Interviewer: The target is an inclusion body protein from Rhodovulum, possibly just one domain of it: MKRGNSLRTNSRPRQIVRNSLQVNVIAIVDVARAIYSETLDDAVIFVDNSVTPEGKPSPGRGTTALKTQCLEGMVINWIVYPVGPYGVPAPVSIADITFDEPICLKLQSYGAIVTAHSPDVIPGVTPSYDYWAGMVRPEVEPNTYGYRIEFQIGAQRMGISTPAVTISTIPAPEKASGERGKAQYILG

The starting minibinder is: MKKLSYWEQLKLFVKIIVKYFDNPKNPKSAEEFLDEIEDDFKKNGFDDLDEFYDLYEHILFAFAR

Designer: All structures and effects on binding here are a model's presumably reasonable guesses, computed rather than measured.

Interviewer: In the binder's first helix, Tyr6 lies against the target's Asp30, Val83, Gly84 and Pro85, hydrogen-bonding to the Gly84 backbone. How does Y6S affect affinity?

Designer: Predicted affinity decreases. Ser6 touches only the target's Pro85, and the binder shifts. Serine keeps a hydroxyl, but is probably too short to cover this patch or reach that backbone.

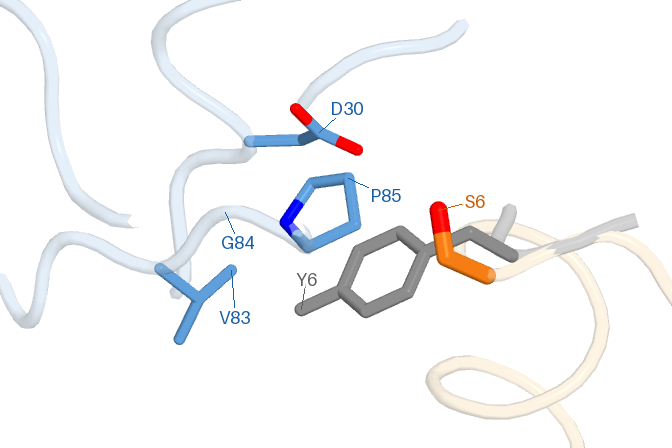
Y6S beside the target's Asp30, Val83, Gly84 and Pro85, with the old side chain gray, the new one orange and target residues blue. Only one of the repeated predictions is pictured each time, with dashes for its possible hydrogen bonds; some don't hold up in repeat predictions, and the text doesn't count them.

Interviewer: Further along that helix, Val18 touches the target's Val47 and Arg61. Can the V18M mutant out-bind the parent sequence?

Designer: No, the predictions tie. Met18 meets the same partners, so its extra length seems to fit without adding anything. The parent sequence stays.

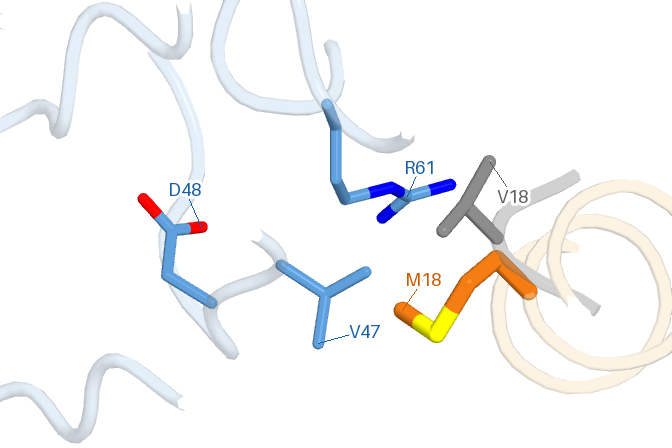
V18M with the target's Val47, Asp48 and Arg61.

Interviewer: The binder's Leu10 rests on Ile28 and Ile45 in the target's strands. What affinity change is expected for L10F?

Designer: A large decrease, and the model cannot place the binder reliably. There are no new contacts to interpret, but a rigid aromatic ring may be too bulky where leucine fits against these isoleucines.

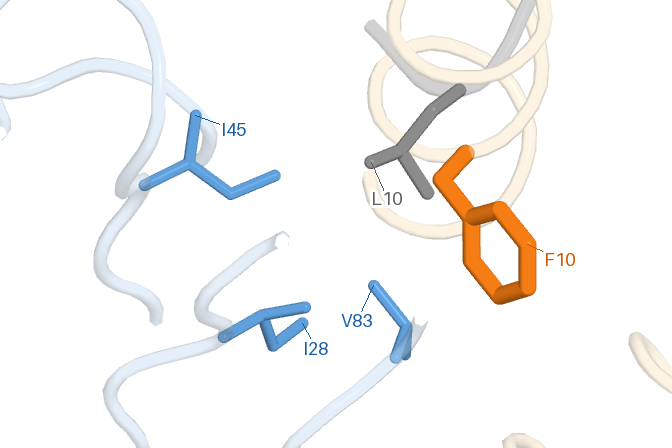
L10F with the target's Ile28, Ile45 and Val83.

Interviewer: Next comes W7R+Y53I+H58F+R65Q. Trp7 covers the target's Asp30, Arg33 and the stretch from Asp42 to Ile45. In the binder's third helix, Tyr53 touches the target's Arg3, while His58 contacts its Tyr81 and hydrogen-bonds to its Tyr129. The binder's terminal Arg65 grazes the target's Asn24, Ile113 and Thr115. How does binding shift, if at all?

Designer: Predicted binding hardly shifts, although the binder moves. Arg7 forms a salt bridge with the target's Asp42, but covers less surface and sits near the like-charged Arg33. Phe58 adds contacts with the target's Ile26, Ile79 and Thr115. Ile53 meets the target's Arg8, and Gln65 remains peripheral. Gains and losses may cancel, but this mutant cannot separate them, and it is not kept.

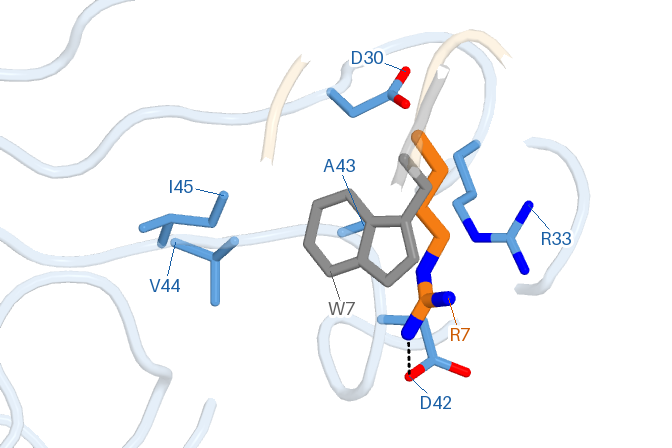
The W7R substitution with the target's Asp30, Arg33, Asp42 and Ile45.

Interviewer: The binder's Phe63, in the third helix, sits against the target's Ile26, Val47, Asp48 and Asn49. Does W7R+Y53I+F63Q+R65Q bind more strongly than the parent sequence?

Designer: No, predicted binding weakens greatly, with no trustworthy placement of the binder. Polar glutamine may suit Ile26 and Val47 poorly. However, this mutant also lacks the previous one's H58F, so I cannot blame F63Q alone.

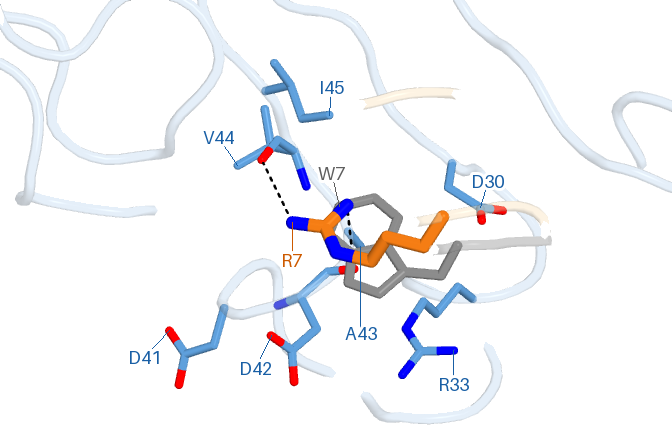
The W7R substitution with the target's Arg33, Asp41, Asp42 and Ile45.

Interviewer: Take K11R+E32R+Y53F+L55M. Lys11 leans on the target's Ile45, and Glu32, in the second helix, has no lasting partner. Tyr53 touches the target's Arg3, and Leu55 its Ile28 and Tyr81. Is this a downgrade?

Designer: Yes, a large predicted downgrade. Arg11 keeps its contact, Arg32 finds none, and Phe53 loses its partner. Met55 retains the target's Tyr81 but trades Ile28 for Val83 as the binder shifts. Uncovering hydrophobic Ile28 could be costly, though no substitution is isolated.

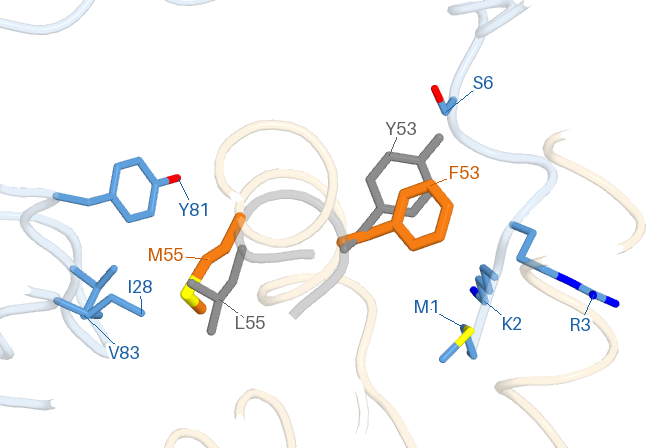
Y53F and L55M with the target's Arg3, Ile28, Tyr81 and Val83.

Interviewer: In the binder's first helix, Asp22 touches the target's Pro57 and forms a salt bridge with its Arg61. What does D22Y do to affinity?

Designer: Nothing discernible in the prediction. Tyr22 only brushes those residues, and the salt bridge is gone. That charge pair appears dispensable, perhaps because water competes for it. The parent sequence is unchanged.

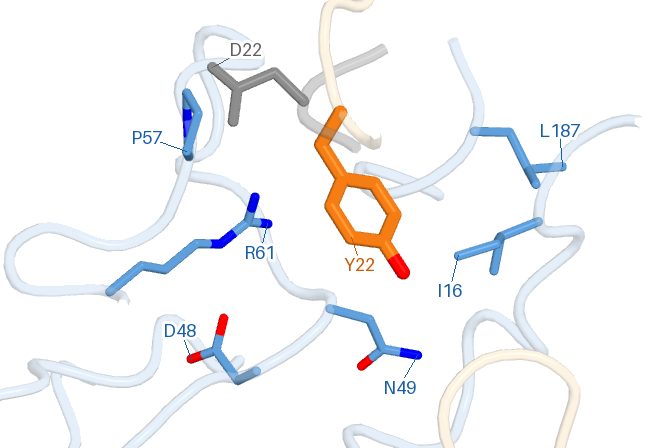
D22Y with the target's Ile16, Pro57 and Arg61.

Interviewer: Its neighbor Phe21 rests on Ile16 in a target loop. Can F21R out-bind the parent sequence?

Designer: No, it is predicted to fall short. Arg21 makes no lasting contact, and the binder's Leu60 slips off the target's Arg14. A charged side chain is probably a poor replacement for a ring that covers an isoleucine.

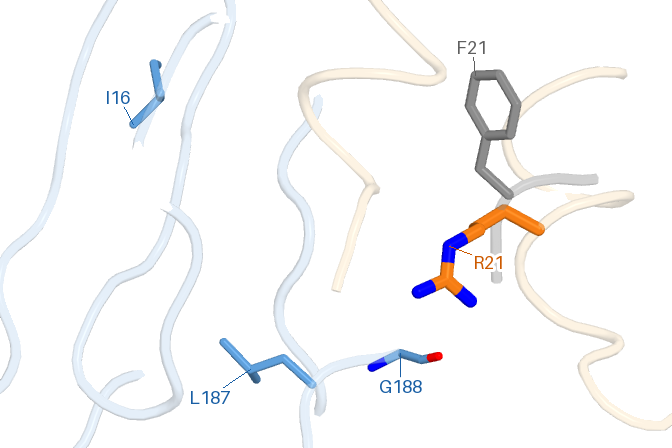
F21R with the target's Ile16, Leu187 and Gly188.

Interviewer: What change is expected from W7R alone, replacing the ring that spans the target's Asp30, Arg33 and Asp42 through Ile45?

Designer: A large decrease. Arg7 touches the target's Asp42 and hydrogen-bonds to its backbone, but gives up the rest of the patch and lies near positive Arg33. Lost packing and charge repulsion are both plausible costs in this parent sequence.

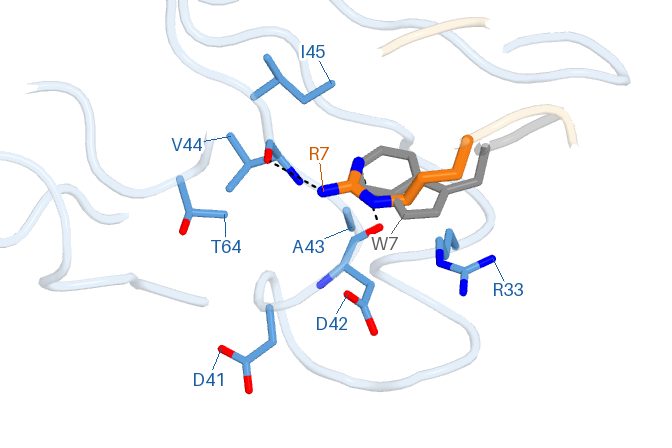
W7R with the target's Arg33, Asp42, Val44 and Ile45.

Interviewer: Now H58F alone. His58 contacts the target's Tyr81 and Tyr129, with a hydrogen bond to the latter. How does binding shift?

Designer: It shifts sharply upward in the prediction. Phe58 loses the hydrogen bond but keeps both tyrosines and reaches the target's Ile26, Ile79 and Thr115. As the binder resettles, its Asp54 gains a backbone hydrogen bond with the target's Tyr81. This largely hydrophobic site seems to prefer a nonpolar ring, which may also have offset W7R in the earlier combination. H58F joins the parent sequence.

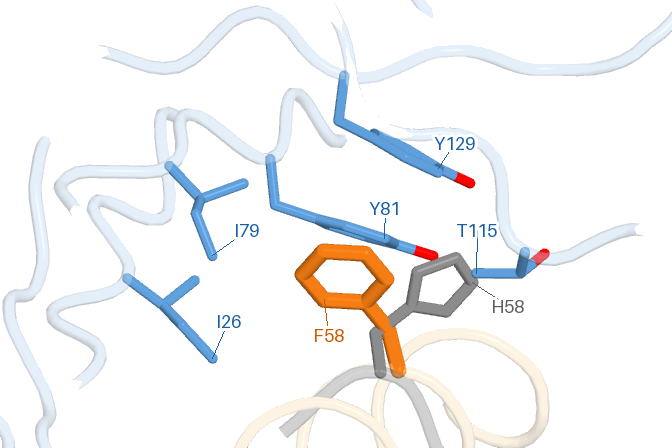
H58F with the target's Ile26, Ile79, Tyr81, Thr115 and Tyr129.

Interviewer: Consider Y6F+E31I+E32Y+D54I. Tyr6 hydrogen-bonds to the target's Gly84, Glu31 grazes its Asn5, Glu32 has no steady partner, and Asp54 has that new bond with Tyr81. Does stronger binding result?

Designer: No, predicted binding weakens. Phe6 covers the same patch but lacks the hydroxyl for the bond. Ile54 only skims the target's Tyr81, and neither Ile31 nor Tyr32 engages the target. The lost hydrogen bonds may matter, but so might replacing acidic residues with hydrophobic ones.

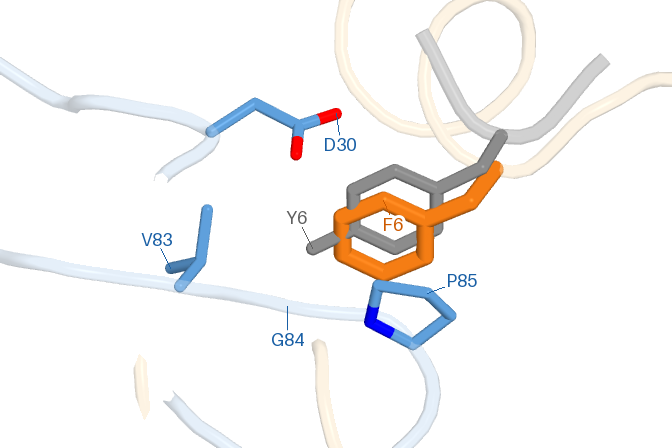
The Y6F substitution with the target's Asp30, Val83, Gly84 and Pro85.

Interviewer: With Phe58 in place, Trp7 covers its usual patch and also hydrogen-bonds to the target's Asp42 backbone. Is W7R a downgrade from this parent sequence?

Designer: Yes, a large one in the model. Arg7 forms a salt bridge with the target's Asp42, but again sits by Arg33 and leaves Ile45. Phe58 alone apparently does not make the tryptophan expendable.

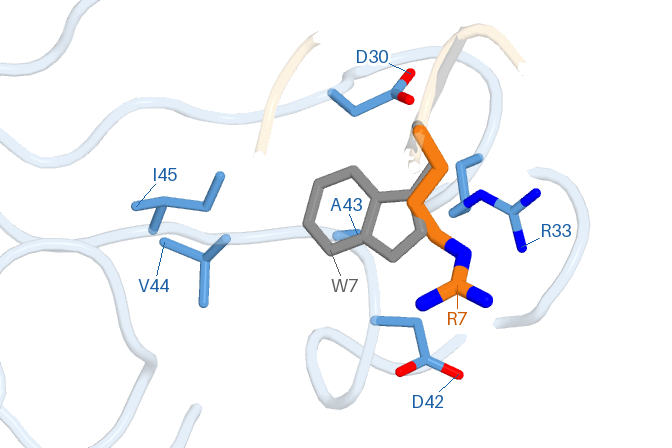
W7R with the target's Asp30, Arg33, Asp42 and Ile45.

Interviewer: Pro24, in the loop after the binder's first helix, lightly touches the target's Gln15 and Ile16. What is the effect of P24S?

Designer: Predicted affinity increases. Ser24 itself only grazes the target's Ile16, but the binder's Lys25 now forms a hydrogen bond with that residue, backbone to backbone. The binder's Leu60 also regains the target's Arg14, while Leu10 and Phe63 lose some packing. Removing proline's constraint may let the loop settle against the target. P24S is carried forward.

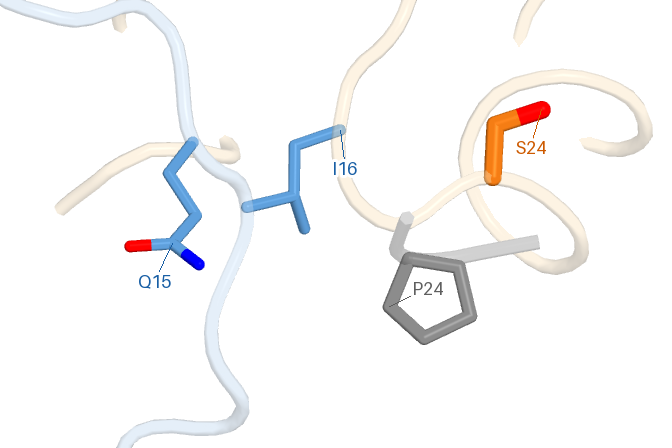
P24S with the target's Gln15 and Ile16.

Interviewer: The binder's Arg65 now just brushes the target's Asn19 and Asn24. Can R65Q out-bind the parent sequence?

Designer: No, the model has them level. Gln65 only skims the target's Val17 and Asn24, so one loosely engaged end residue seems as good as the other. It is not kept.

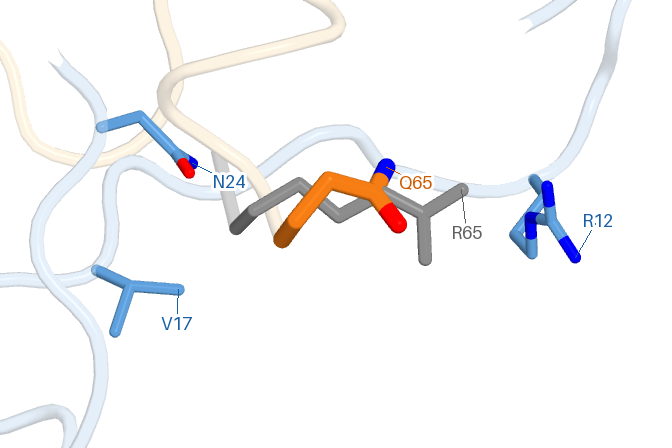
R65Q with the target's Arg12, Val17 and Asn24.

Interviewer: What is expected for V18M+E51Q+F61D+R65Q? Val18 touches the target's Val47 and Arg61, and Arg65 remains peripheral. In the third helix, Glu51 grazes the target's Pro85 and Phe61 lies on its Thr115.

Designer: An increase in affinity is expected. Asp61 forms a salt bridge with the target's Arg14. Gln65 rests on the target's Val17 and makes a backbone-to-backbone hydrogen bond with its Gln15. Met18 and Gln51 keep their predecessors' partners. V18M and R65Q were each neutral earlier, so F61D is a tempting explanation, but the substitutions may act together. All four enter the parent sequence.

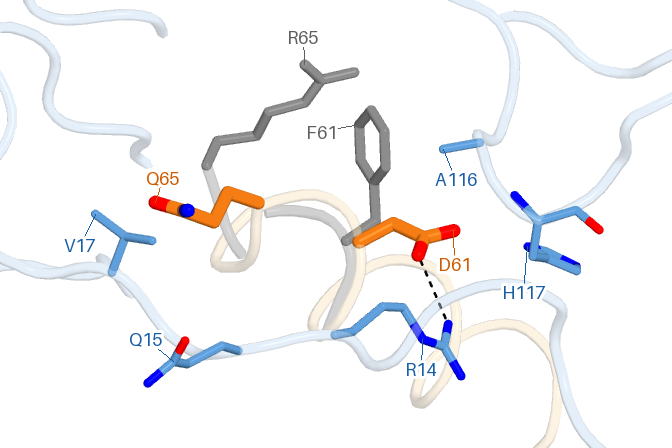
R65Q and F61D, with the old binder overlaid on the new pose, beside the target's Arg14, Gln15 and Val17.

Interviewer: Trp7 still spans its patch and bonds to the target's Asp42 backbone. How does binding shift with W7R in this parent sequence?

Designer: Predicted binding doesn't appreciably shift. Arg7 is still near the target's Arg33, but now makes both a salt bridge and a backbone hydrogen bond with Asp42. That pairing, or firmer anchoring elsewhere, may compensate for the lost ring. The cost of W7R apparently depends on the rest of the binder, and Trp7 stays.

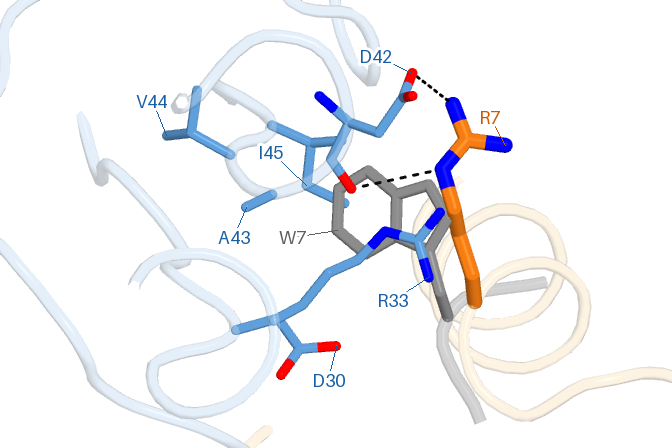
W7R with the target's Arg33, Asp42, Ala43 and Ile45.

Interviewer: The binder's Phe63 contacts the target's Asn24, Ile26, Val47, Asp48 and Asn49, and its backbone bonds to that of Val17. Does F63L strengthen binding?

Designer: No, predicted binding matches the parent sequence. Leu63 loses the target's Val47 and the Val17 bond, but keeps the other contacts and gains a backbone hydrogen bond with Asn49. A smaller hydrophobic side chain seems sufficient here, though Phe63 is retained.

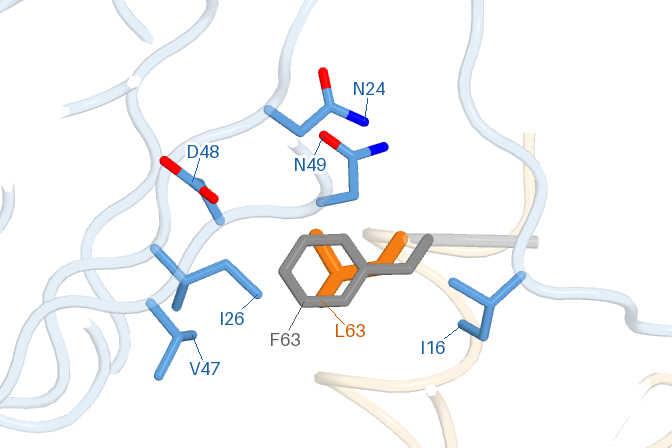
F63L with the target's Asn24, Ile26, Val47, Asp48 and Asn49.

Interviewer: Which design is best overall?

Designer: The one carrying V18M+P24S+E51Q+H58F+F61D+R65Q, which has a confidently modelled interface and is predicted to bind far better than the start: MKKLSYWEQLKLFVKIIMKYFDNSKNPKSAEEFLDEIEDDFKKNGFDDLDQFYDLYEFILDAFAQ

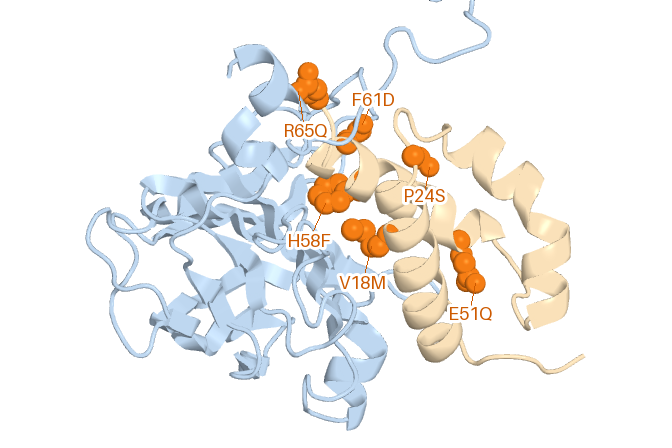
The final complex, with the target pale blue, the binder pale orange and the side chains that differ from the start as orange spheres.

Interviewer: What does this target want from a binder?

Designer: The predictions favor well-fitted hydrophobic side chains over its strands. The clearest gain is phenylalanine at binder position 58, against the target's Ile26, Ile79 and Tyr81. The binder's Leu10 and Leu55 cover the target's Ile28, and position 63 accepts phenylalanine or leucine. In the first helix, the predictions favor tyrosine at 6 for packing and a hydrogen bond, tryptophan at 7 as the dependable choice, and phenylalanine at 21 over the target's Ile16.

Along the target's loop from Arg14 to Val17, they favor serine over proline at binder position 24 and, less certainly, an acidic residue at 61 with backbone pairing at 65. Binder positions 18 and 22 appear more forgiving.

They argue against shrinking position 6 to serine, enlarging 10 to phenylalanine, or putting arginine at 21. Arginine at 7, beside the target's Arg33, is at best tolerated and can carry a heavy predicted cost.